Biochemist: The target is YALI0C09592p from Yarrowia lipolytica: MKFSLITTTLVLLTVGSALPAPADNAPYACHKTCGEMILDSRKCASGNSWNRDCLCDPGTPFFDALDPCLQCGAALWNDYGSYLEPPLAFCGFPTKPY

The starting antibody Fv is: VH: EVQLQQSGAELVKPGASVKLSCTASGFQTIYGLDHWVKQRPEQGLEWIGRIDLRKGYTRYDPKFQGKATITADTSSNSAYLQVSSLTSEDTAVYYCARANWVLLAMAYWGQGTSVTVSS VL: DIQMTQTTSSLSASLGDRVTISCRASQDVDAEYNWYQQKPDGTVKLLIYYTDSLASGVPSRFSGSGSGTDYSLTISNLEQEDVATYFCQQDDVFQDTFGGGTKLEIK

The two are predicted to dock like this:
């Protein structure tokens, strides 16, 4: 799945790090990483839950996106948090950006 | 089974405001997104916006920004839609829908509330 | 702004037919695509989520497909209870957008 951030990409800087919390301009890489993490969680959906081996195990796409997304995601969390906190909680991972 | 019960039909005057409610039963958690959808007579579905029931974050379609206000009360398992400055264009059926927190699609729908704006 | 277009607003078919309803997104964006059924009495339910995943309780004669900007809903072996209006929807982190709907009738 591609990001629905075409407008955001044109506005956001291409730097690989998140800006401080008062600035509302997370870098494109953070939008991409956290967006892909949402898609990775959806690929592991199983009924009203997730397949744990698909979602939570080390080496899965969702697991591998954890640190990259949470290191930069503070500026995104009003929009992305609703999608990411449930699967993060399911795996017992941190549910908030670092 | 999960059920969304919406408040009854409204007949209101132009310029007034209306506040519609949507109460969930059968849910085991309060996680999820509550969406509101408008349907004018003989027209399609229009997404108004959503609220995260746990965190309170809202997002609106730009055409409804400033027109619609979505709130929630977790103690009553309810979400609300307020529509202000009513005109004839606001005559519609208003649906609440709740996304399954795993799938995030609108898996559960209320029965709809008819709002008629008339002089 | 993203728009979802269902160019066919009304469609008439016979019992047992295979019917395909089309939907096009104005842009190829990272989003999920869902299908909803609205019965004549106004009742709405989810049919398909994530392009091709069947929602709970939905008959297997319903299927979804698509990629990029082009998506479709297929009903095989059409039944009387399938008389309804069908809406596609783009589910994006920032905005949800419905198609205009395709009304299906039995002739």
């Amino acid at each position: 799945m591609k990001f629905s951030l075409i407008t955001t990409t044109l506005v956001l800087l291409t730097v690989g790090s998140a800006l401080p919390a008062p600035a509302d301009n997370a870098p494109y890489a953070c939008h991409k990483t956290c967006g892909e993490m949402i898609l990775d969680s959806r690929k592991c959906a199983s009924g009203n839950s997730w397949n744990r081996d698909c979602l939570c195990d080390p080496g899965t796409p969702f697991f591998d996106a954890l640190d990259p997304c949470l290191q930069c995601g503070a500026a995104l969390w009003n929009d992305y948090g609703s999608y990411l906190e449930p699967p993060l909680a399911f795996c017992g991972f941190p549910t908030k950006p670092y | 089974e999960v059920q969304l019960q919406q408040s009854g039909a409204e007949l209101v005057k132009p310029g007034a405001s209306v506040k519609l409610s949507c109460t969930a039963s059968g849910f085991q958690t309060i996680y999820g997104l509550d969406h509101w959808v408008k349907q004018r007579p003989e027209q399609g579905l229009e997404w108004i916006g959503r609220i995260d029931l746990r965190k309170g974050y809202t997002r609106y379609d730009p055409k409804f920004q400033g027109k619609a206000t979505i709130t929630a009360d977790t103690s009553s398992n309810s979400a609300y839609l307020q529509v202000s400055s009513l005109t004839s264009e606001d005559t519609a059926v208003y649906y609440c829908a709740r996304a399954n927190w795993v799938l995030l699609a609108m898996a559960y729908w209320g029965q709809g509330t008819s709002v008629t704006v008339s002089s | 702004d993203i728009q979802m277009t269902q160019t066919t607003s009304s469609l008439s078919a016979s019992l047992g037919d295979r019917v395909t309803i089309s939907c096009r997104a104005s842009q190829d964006v990272d989003a999920e695509y869902n299908w909803y059924q609205q019965k004549p009495d106004g009742t709405v339910k989810l049919l398909i989520y994530y392009t091709d995943s069947l929602a709970s309780g939905v008959p297997s004669r319903f299927s979804g497909s698509g990629s990029g900007t082009d998506y479709s809903l297929t009903i095989s072996n059409l039944e009387q209870e399938d008389v309804a209006t069908y809406f596609c929807q783009q589910d994006d982190v920032f905005q949800d957008t419905f198609g205009g709907g395709t009304k299906l009738e039995i002739k």

Structural biologist: All the structures and binding effects we discuss are computed predictions, not measurements.

Biochemist: Numbering each chain sequentially, the first trial is heavy Leu103Lys with light Glu32Arg/Tyr50Leu/Asp92Leu. Can I order it without worrying about losing binding?

Structural biologist: Light Glu32 and Tyr50 rest against target Arg42, with Glu32 also reaching Leu39. Heavy Leu103 grazes target Gly47, and light Asp92 grazes target Tyr83. No, predicted binding drops, so the start remains our baseline. No reliable pose emerges, though an arginine facing target Arg42 could be repelled.

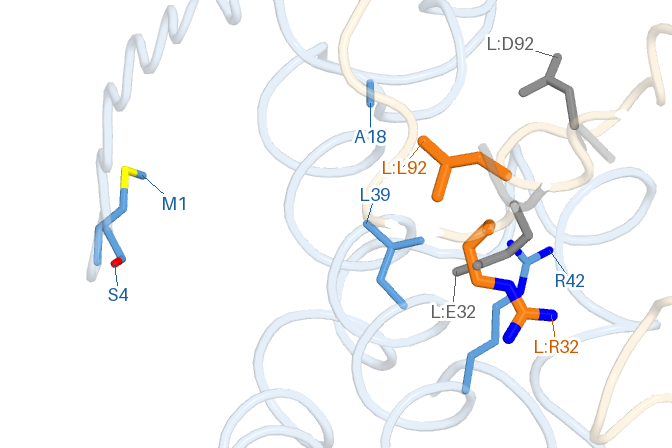
Light Glu32Arg/Asp92Leu is shown with old side chains gray, new ones orange, and target residues, including Leu39 and Arg42, blue. The close-ups each come from a single predicted structure, whose polar contacts are dashed; the description keeps to bonds found in a majority of the models.

Biochemist: Does heavy Trp101Gln with light Asp92Ser strengthen binding?

Structural biologist: The tryptophan lies against target Trp50 and Pro86, while the aspartate skims Tyr83. Yes, predicted binding strengthens, and this becomes the baseline. The glutamine only brushes target Asn48, Trp50 and Pro86, and the serine still skims Tyr83. The binder shifts, bringing heavy Tyr31 against target Pro86. Shedding bulk or charge may let it settle better, but neither change can be credited alone.

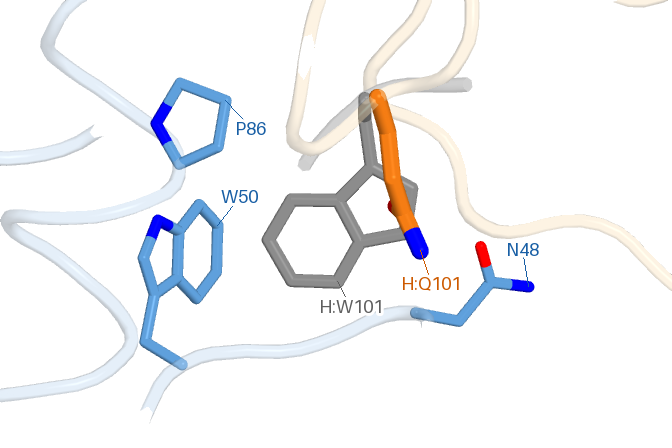
Heavy Trp101Gln is shown with target Asn48, Trp50 and Pro86.

Biochemist: Would you label heavy Tyr31Phe with light Phe94Ile a gain, a loss or neutral?

Structural biologist: The tyrosine contacts target Glu85 and Pro86, and light Phe94 contacts target Asp79 and Tyr80. Neutral, as modelled, so the baseline stays. Heavy Phe31 has no lasting contact, light Ile94 just reaches target His31, and heavy Arg54 loses its salt bridge to target Glu85. The contacts don't explain why this is tolerated.

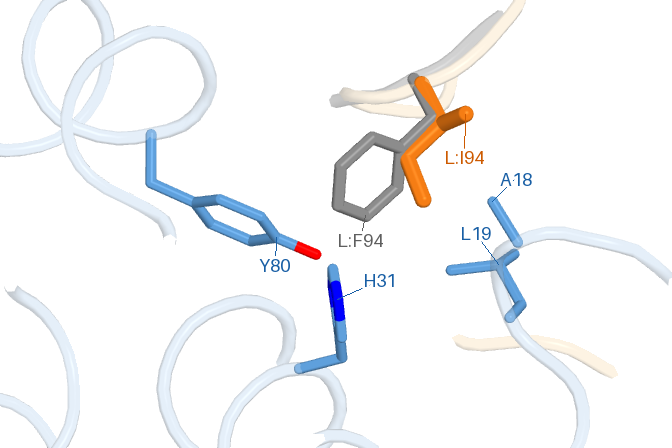
Light Phe94Ile is shown with target His31 and Tyr80, the old binder overlaid on the new pose.

Biochemist: I only have budget for improvements. Does heavy Leu33Ile with light Val93Tyr qualify?

Structural biologist: The leucine sits against target Ser82 and Tyr83, the valine against Asp79, Tyr80 and Tyr83. It doesn't; predicted binding falls sharply. There is no trustworthy pose to inspect. Tyrosine may be too large for the valine's place on that helix, but either change could be responsible.

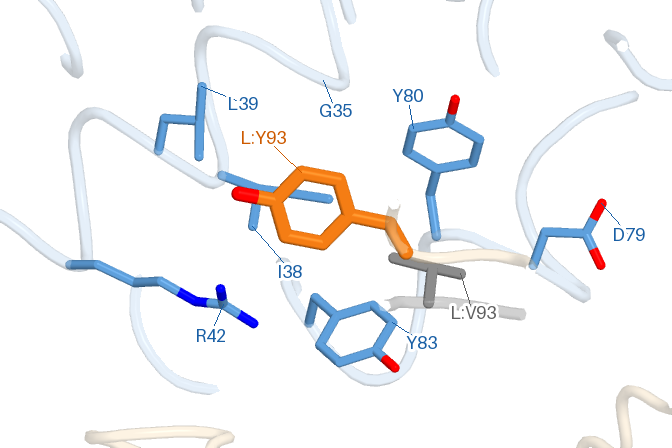
Light Val93Tyr is shown with target residues including Asp79, Tyr80 and Tyr83.

Biochemist: How does heavy Leu33Ile/Thr58Ser change affinity?

Structural biologist: The leucine meets target Ser82 and Tyr83; the threonine has no stable partner. The pair probably lowers it. Isoleucine keeps both neighbours and serine gains none, but the binder moves and light Asp30 leaves target Leu39. Isoleucine branches closer to the backbone, which might alter the seating.

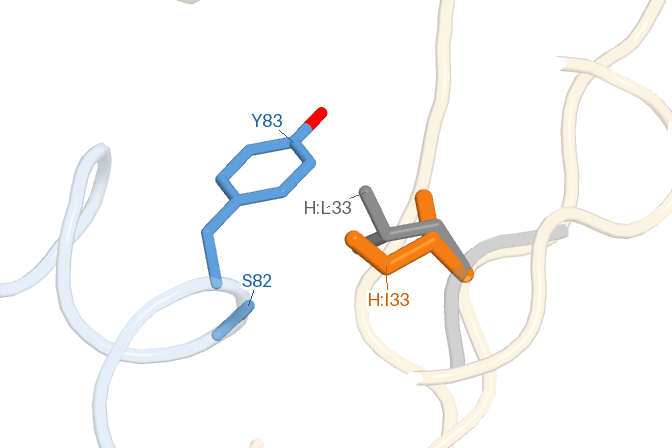
Heavy Leu33Ile is shown with target Ser82 and Tyr83, the old binder overlaid on the new pose.

Biochemist: If heavy Lys55Ala and light Asp91Tyr were the only differences from the baseline, would binding remain the same?

Structural biologist: The lysine is near target Lys96, a like charge, and the aspartate grazes target Arg42 and Tyr83. Yes, predicted binding is about the same, so neither is kept. The alanine brushes target Glu85, the new tyrosine packs and hydrogen-bonds with target Tyr83, and heavy Tyr57 moves against target Glu85. These look helpful, yet bring no clear benefit.

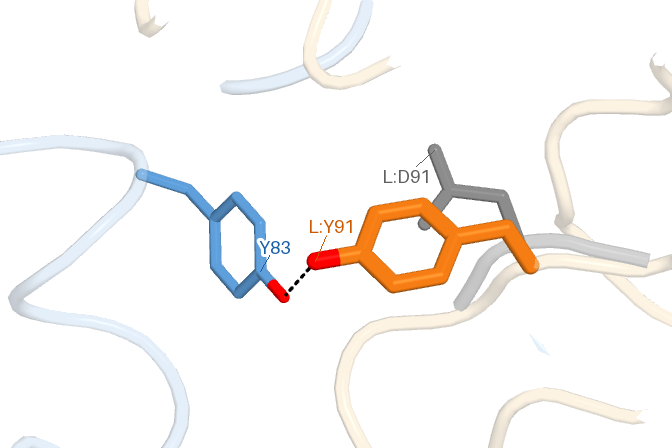
Light Asp91Tyr is shown with target Tyr83, the old binder overlaid on the new pose.

Biochemist: Can I order heavy Ala99Glu/Leu103Met with light Asp30Tyr/Asp91Ser without risking binding?

Structural biologist: The alanine has no regular contact. The leucine skims target Arg42 and Ala45, light Asp30 rests on target Leu39, and light Asp91 grazes target Arg42 and Tyr83. Yes, binding is expected to improve, and all four enter the baseline. The methionine's backbone hydrogen-bonds to target Arg42, the glutamate brushes Tyr83, and neither new light residue holds a contact. Heavy Gln101 now lies against target Pro86. The benefit may come from the shifted pose as a whole.

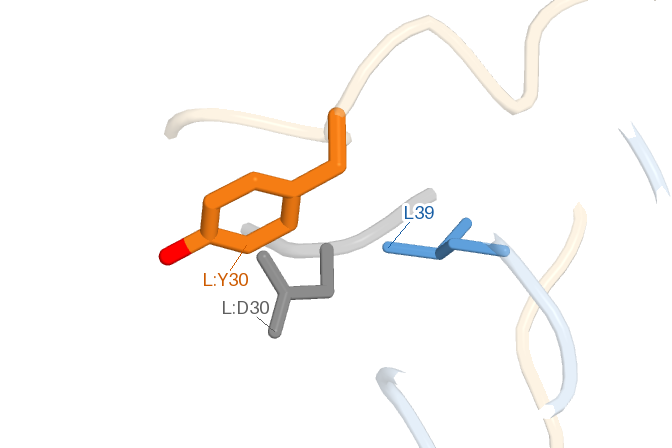
Light Asp30Tyr is shown with target Leu39.

Biochemist: Does heavy Lys55Glu/Thr58Lys strengthen binding?

Structural biologist: Heavy Lys55 now just reaches target Glu85, and the threonine still lacks a partner. Yes, modelled binding strengthens, and both join the baseline. The glutamate forms a salt bridge with target Lys96, though it also presses against the like-charged Glu85. The new lysine's backbone hydrogen-bonds to target Asn78. Heavy Tyr57 settles against target Gly81 and Glu85, hydrogen-bonding to the latter. Together these plausibly outweigh the repulsion.

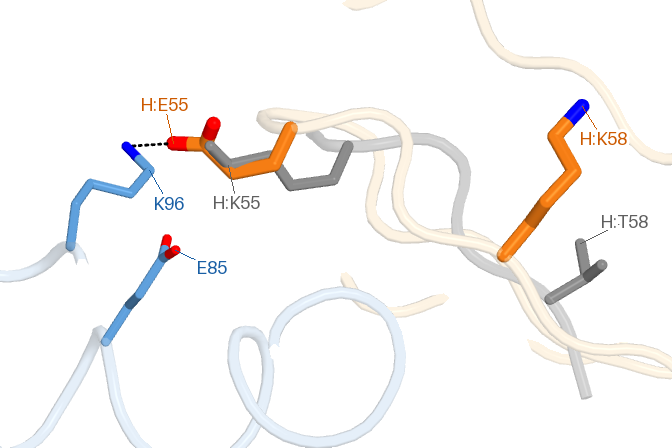
Heavy Lys55Glu/Thr58Lys is shown with target Glu85 and Lys96.

Biochemist: Is heavy Thr29Ile/Leu33Ile a gain, a loss or neutral?

Structural biologist: The threonine holds no contact; the leucine touches target Ser82 and Tyr83. A large predicted loss. Both positions keep their contact patterns, but the binder shifts. Heavy Asp52 and light Phe94 gain packing, while heavy Met103 loses its backbone bond to target Arg42. Altered shape at heavy 33 may disturb the fit farther away.

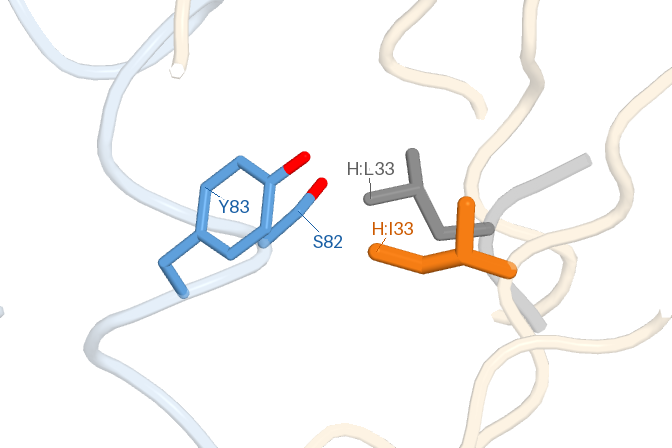
Heavy Leu33Ile is shown with target Ser82 and Tyr83.

Biochemist: Does heavy Tyr31Asp with light Val29Ile/Ser53Glu/Ser92Asp qualify for my improvements-only budget?

Structural biologist: The tyrosine leans on target Pro86, light Ser92 grazes target Tyr83, and the others have no settled contacts. It doesn't; expected binding goes far down. Of the new residues, only light Asp92 even brushes the target, at Tyr83, and heavy Met103 again loses its bond to target Arg42. Replacing a ring on proline with an acid near target Glu85 may contribute.

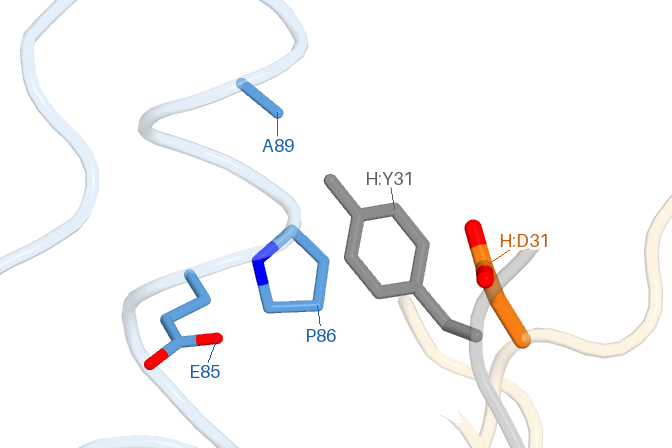
Heavy Tyr31Asp is shown with target Glu85, Pro86 and Ala89.

Biochemist: How does heavy Thr29Val with light Tyr30Val/Ser92Asp/Gln95Arg change affinity?

Structural biologist: Among the old residues, only the serine keeps even a faint contact, with target Tyr83. The prediction is much lower affinity. Light Val30 gains packing against target Gly35 and Leu39, the aspartate skims Tyr83, and the other two stay unengaged. Despite further gains elsewhere, light Glu32 stops packing against target Arg42. Restoring the acid at light 92 may hurt, though it isn't isolated.

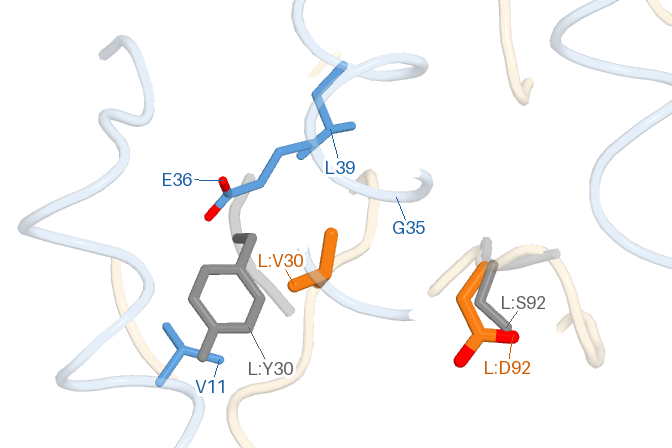
Light Tyr30Val/Ser92Asp is shown with target Gly35, Glu36 and Leu39, the old binder overlaid on the new pose.

Biochemist: With only heavy Gln28Ser and light Glu32Leu added to the baseline, would binding remain the same?

Structural biologist: The glutamine has no fixed partner; the glutamate lies against target Arg42 in a salt bridge. Yes, computed binding holds roughly level, and the baseline stands. The serine stays unengaged and the leucine meets target Leu39. Light Tyr49 gains target Arg42, while heavy Leu104 loses its packing with target Tyr83. New nonpolar contact may offset the missing salt bridge.

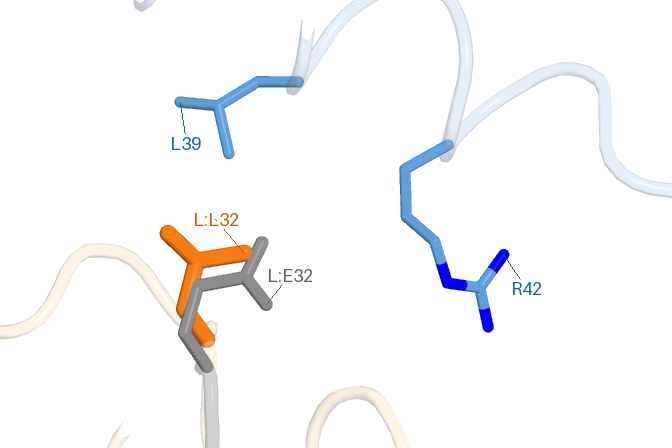
Light Glu32Leu is shown with target Leu39 and Arg42.

Biochemist: Can I order heavy Leu33Ile with light Glu32Leu without fear of losing binding?

Structural biologist: Heavy Leu33 rests on target Ser82 and Tyr83, and the glutamate pairs with target Arg42. No, predicted binding drops steeply. Isoleucine keeps those neighbours and the new leucine meets target Leu39. Light Tyr49 and Ser53 engage target Arg42, but heavy Met103 loses its bond there. Since light Glu32Leu is tolerated in the previous trial, heavy Leu33Ile is the likelier cause.

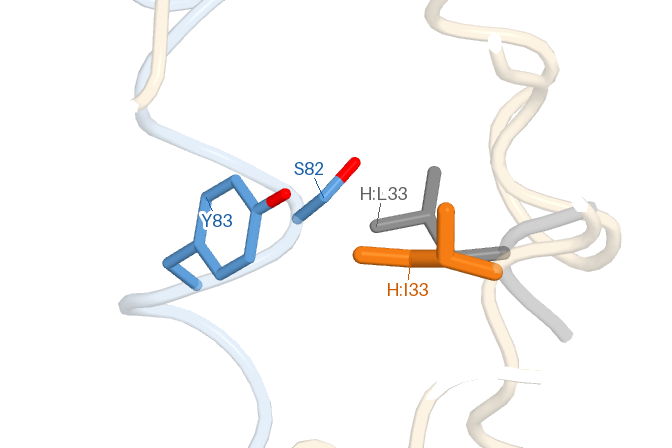
Heavy Leu33Ile is shown beside target Ser82 and Tyr83.

Biochemist: Does heavy Lys58Tyr/Arg59Gly/Met103Phe/Leu104Glu strengthen binding?

Structural biologist: The lysine and methionine backbones bond to target Asn78 and Arg42, respectively. The arginine forms a salt bridge with target Asp79, and the leucine contacts target Arg42 and Tyr83. No, modelled binding gets much weaker. Tyrosine keeps the backbone bond, glycine loses contact, and phenylalanine merely grazes target Asn48. Glutamate pairs with target Arg42 and still meets Tyr83, but heavy Tyr31 and Arg50 lose packing. The new salt bridge apparently cannot repay the combined losses.

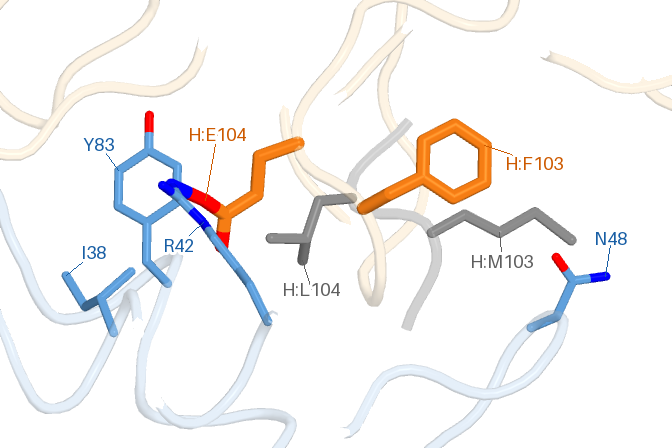
Heavy Met103Phe/Leu104Glu is shown with target Ile38, Arg42, Asn48 and Tyr83.

Biochemist: Gain, loss or neutral for heavy Tyr31Phe/Leu33Gln?

Structural biologist: The tyrosine covers target Pro86, the leucine Ser82 and Tyr83. A large loss is predicted. Phenylalanine holds no contact, while glutamine touches target Ser82 and hydrogen-bonds to Tyr83. Heavy Arg50 loses its bond to the backbone of target Asp79. Heavy Tyr31Phe is tolerated on an earlier baseline, so I suspect the polar replacement for leucine.

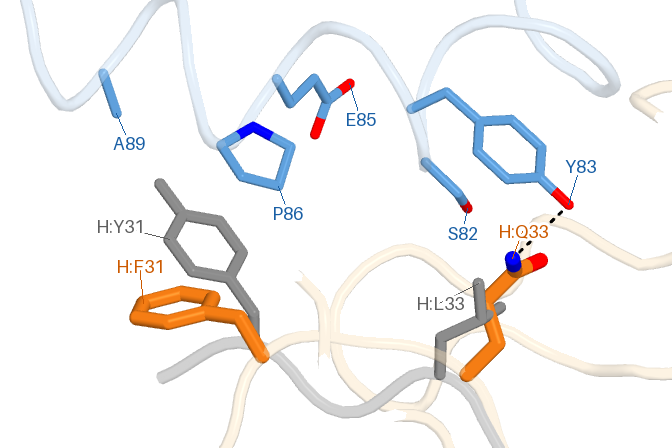
Heavy Tyr31Phe/Leu33Gln is shown with target residues including Ser82, Tyr83 and Pro86.

Biochemist: Does heavy Asp52Ile/Met103Ile with light Ser92Arg/Phe94Met qualify as an improvement worth my budget?

Structural biologist: The aspartate hydrogen-bonds to target Ser82, and the methionine's backbone to Arg42. The serine skims target Tyr83, and the phenylalanine rests on His31. It doesn't; predicted binding falls greatly. Isoleucine cannot replace the aspartate's side-chain hydrogen bond, but without a dependable pose the cause stays open.

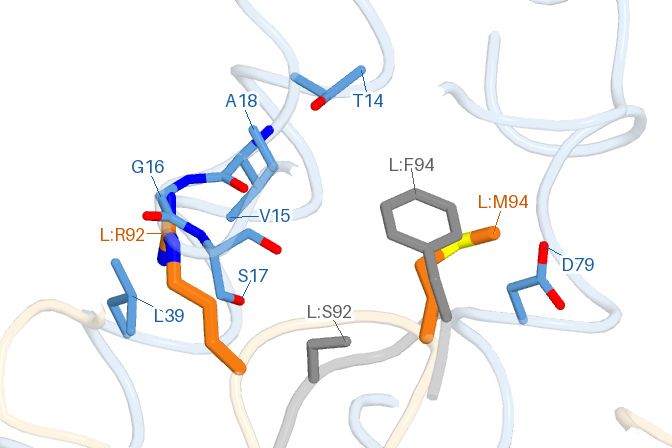
Light Ser92Arg/Phe94Met is shown with target residues including Leu39 and Asp79, the variant overlaid on the earlier pose.

Biochemist: Which design comes out best overall?

Structural biologist: The one carrying heavy Lys55Glu/Thr58Lys/Ala99Glu/Trp101Gln/Leu103Met and light Asp30Tyr/Asp91Ser/Asp92Ser. It is predicted to bind far better than the start, with a confidently modelled interface.

Its sequence is: VH: EVQLQQSGAELVKPGASVKLSCTASGFQTIYGLDHWVKQRPEQGLEWIGRIDLREGYKRYDPKFQGKATITADTSSNSAYLQVSSLTSEDTAVYYCARENQVMLAMAYWGQGTSVTVSS VL: DIQMTQTTSSLSASLGDRVTISCRASQDVYAEYNWYQQKPDGTVKLLIYYTDSLASGVPSRFSGSGSGTDYSLTISNLEQEDVATYFCQQSSVFQDTFGGGTKLEIK

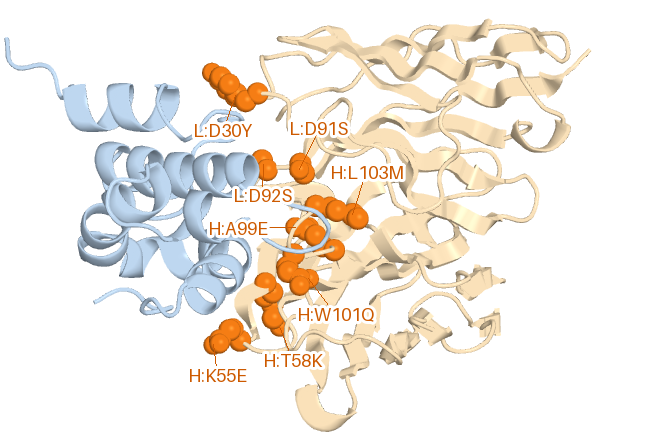
The final complex is shown with the target pale blue, the binder pale orange, and side chains that differ from the start as orange spheres.

Biochemist: What does this target want from a binder?

Structural biologist: Along the target helix from Trp77 to Pro86, the predictions favor aliphatic side chains around Tyr83: heavy Leu33, heavy Leu104 and light Val93. Heavy Tyr31, Tyr57 and Gln101 add packing. Polar partners complete the fit, with heavy Arg50 and Arg59 at target Asp79, heavy Asp52 at target Ser82, and heavy Arg54 at target Glu85. Nearby, an acid at heavy 55 meets target Lys96.

At target Arg42, they favor packing from light Tyr50 and the backbone bond from heavy Met103, which several much poorer variants lose. Light Glu32 adds a salt bridge, though leucine can be tolerated there. Heavy Asn100 and Val102 hold the target loop around Asn48.

They argue against replacing heavy Leu33, since every variant doing so fares worse, although always alongside another change. More tentatively, avoid bulk at light 93, charge at light 92, and stripping away the partners of target Asp79 and Ser82. An added contact counts for little in these predictions if the rest of the interface slips.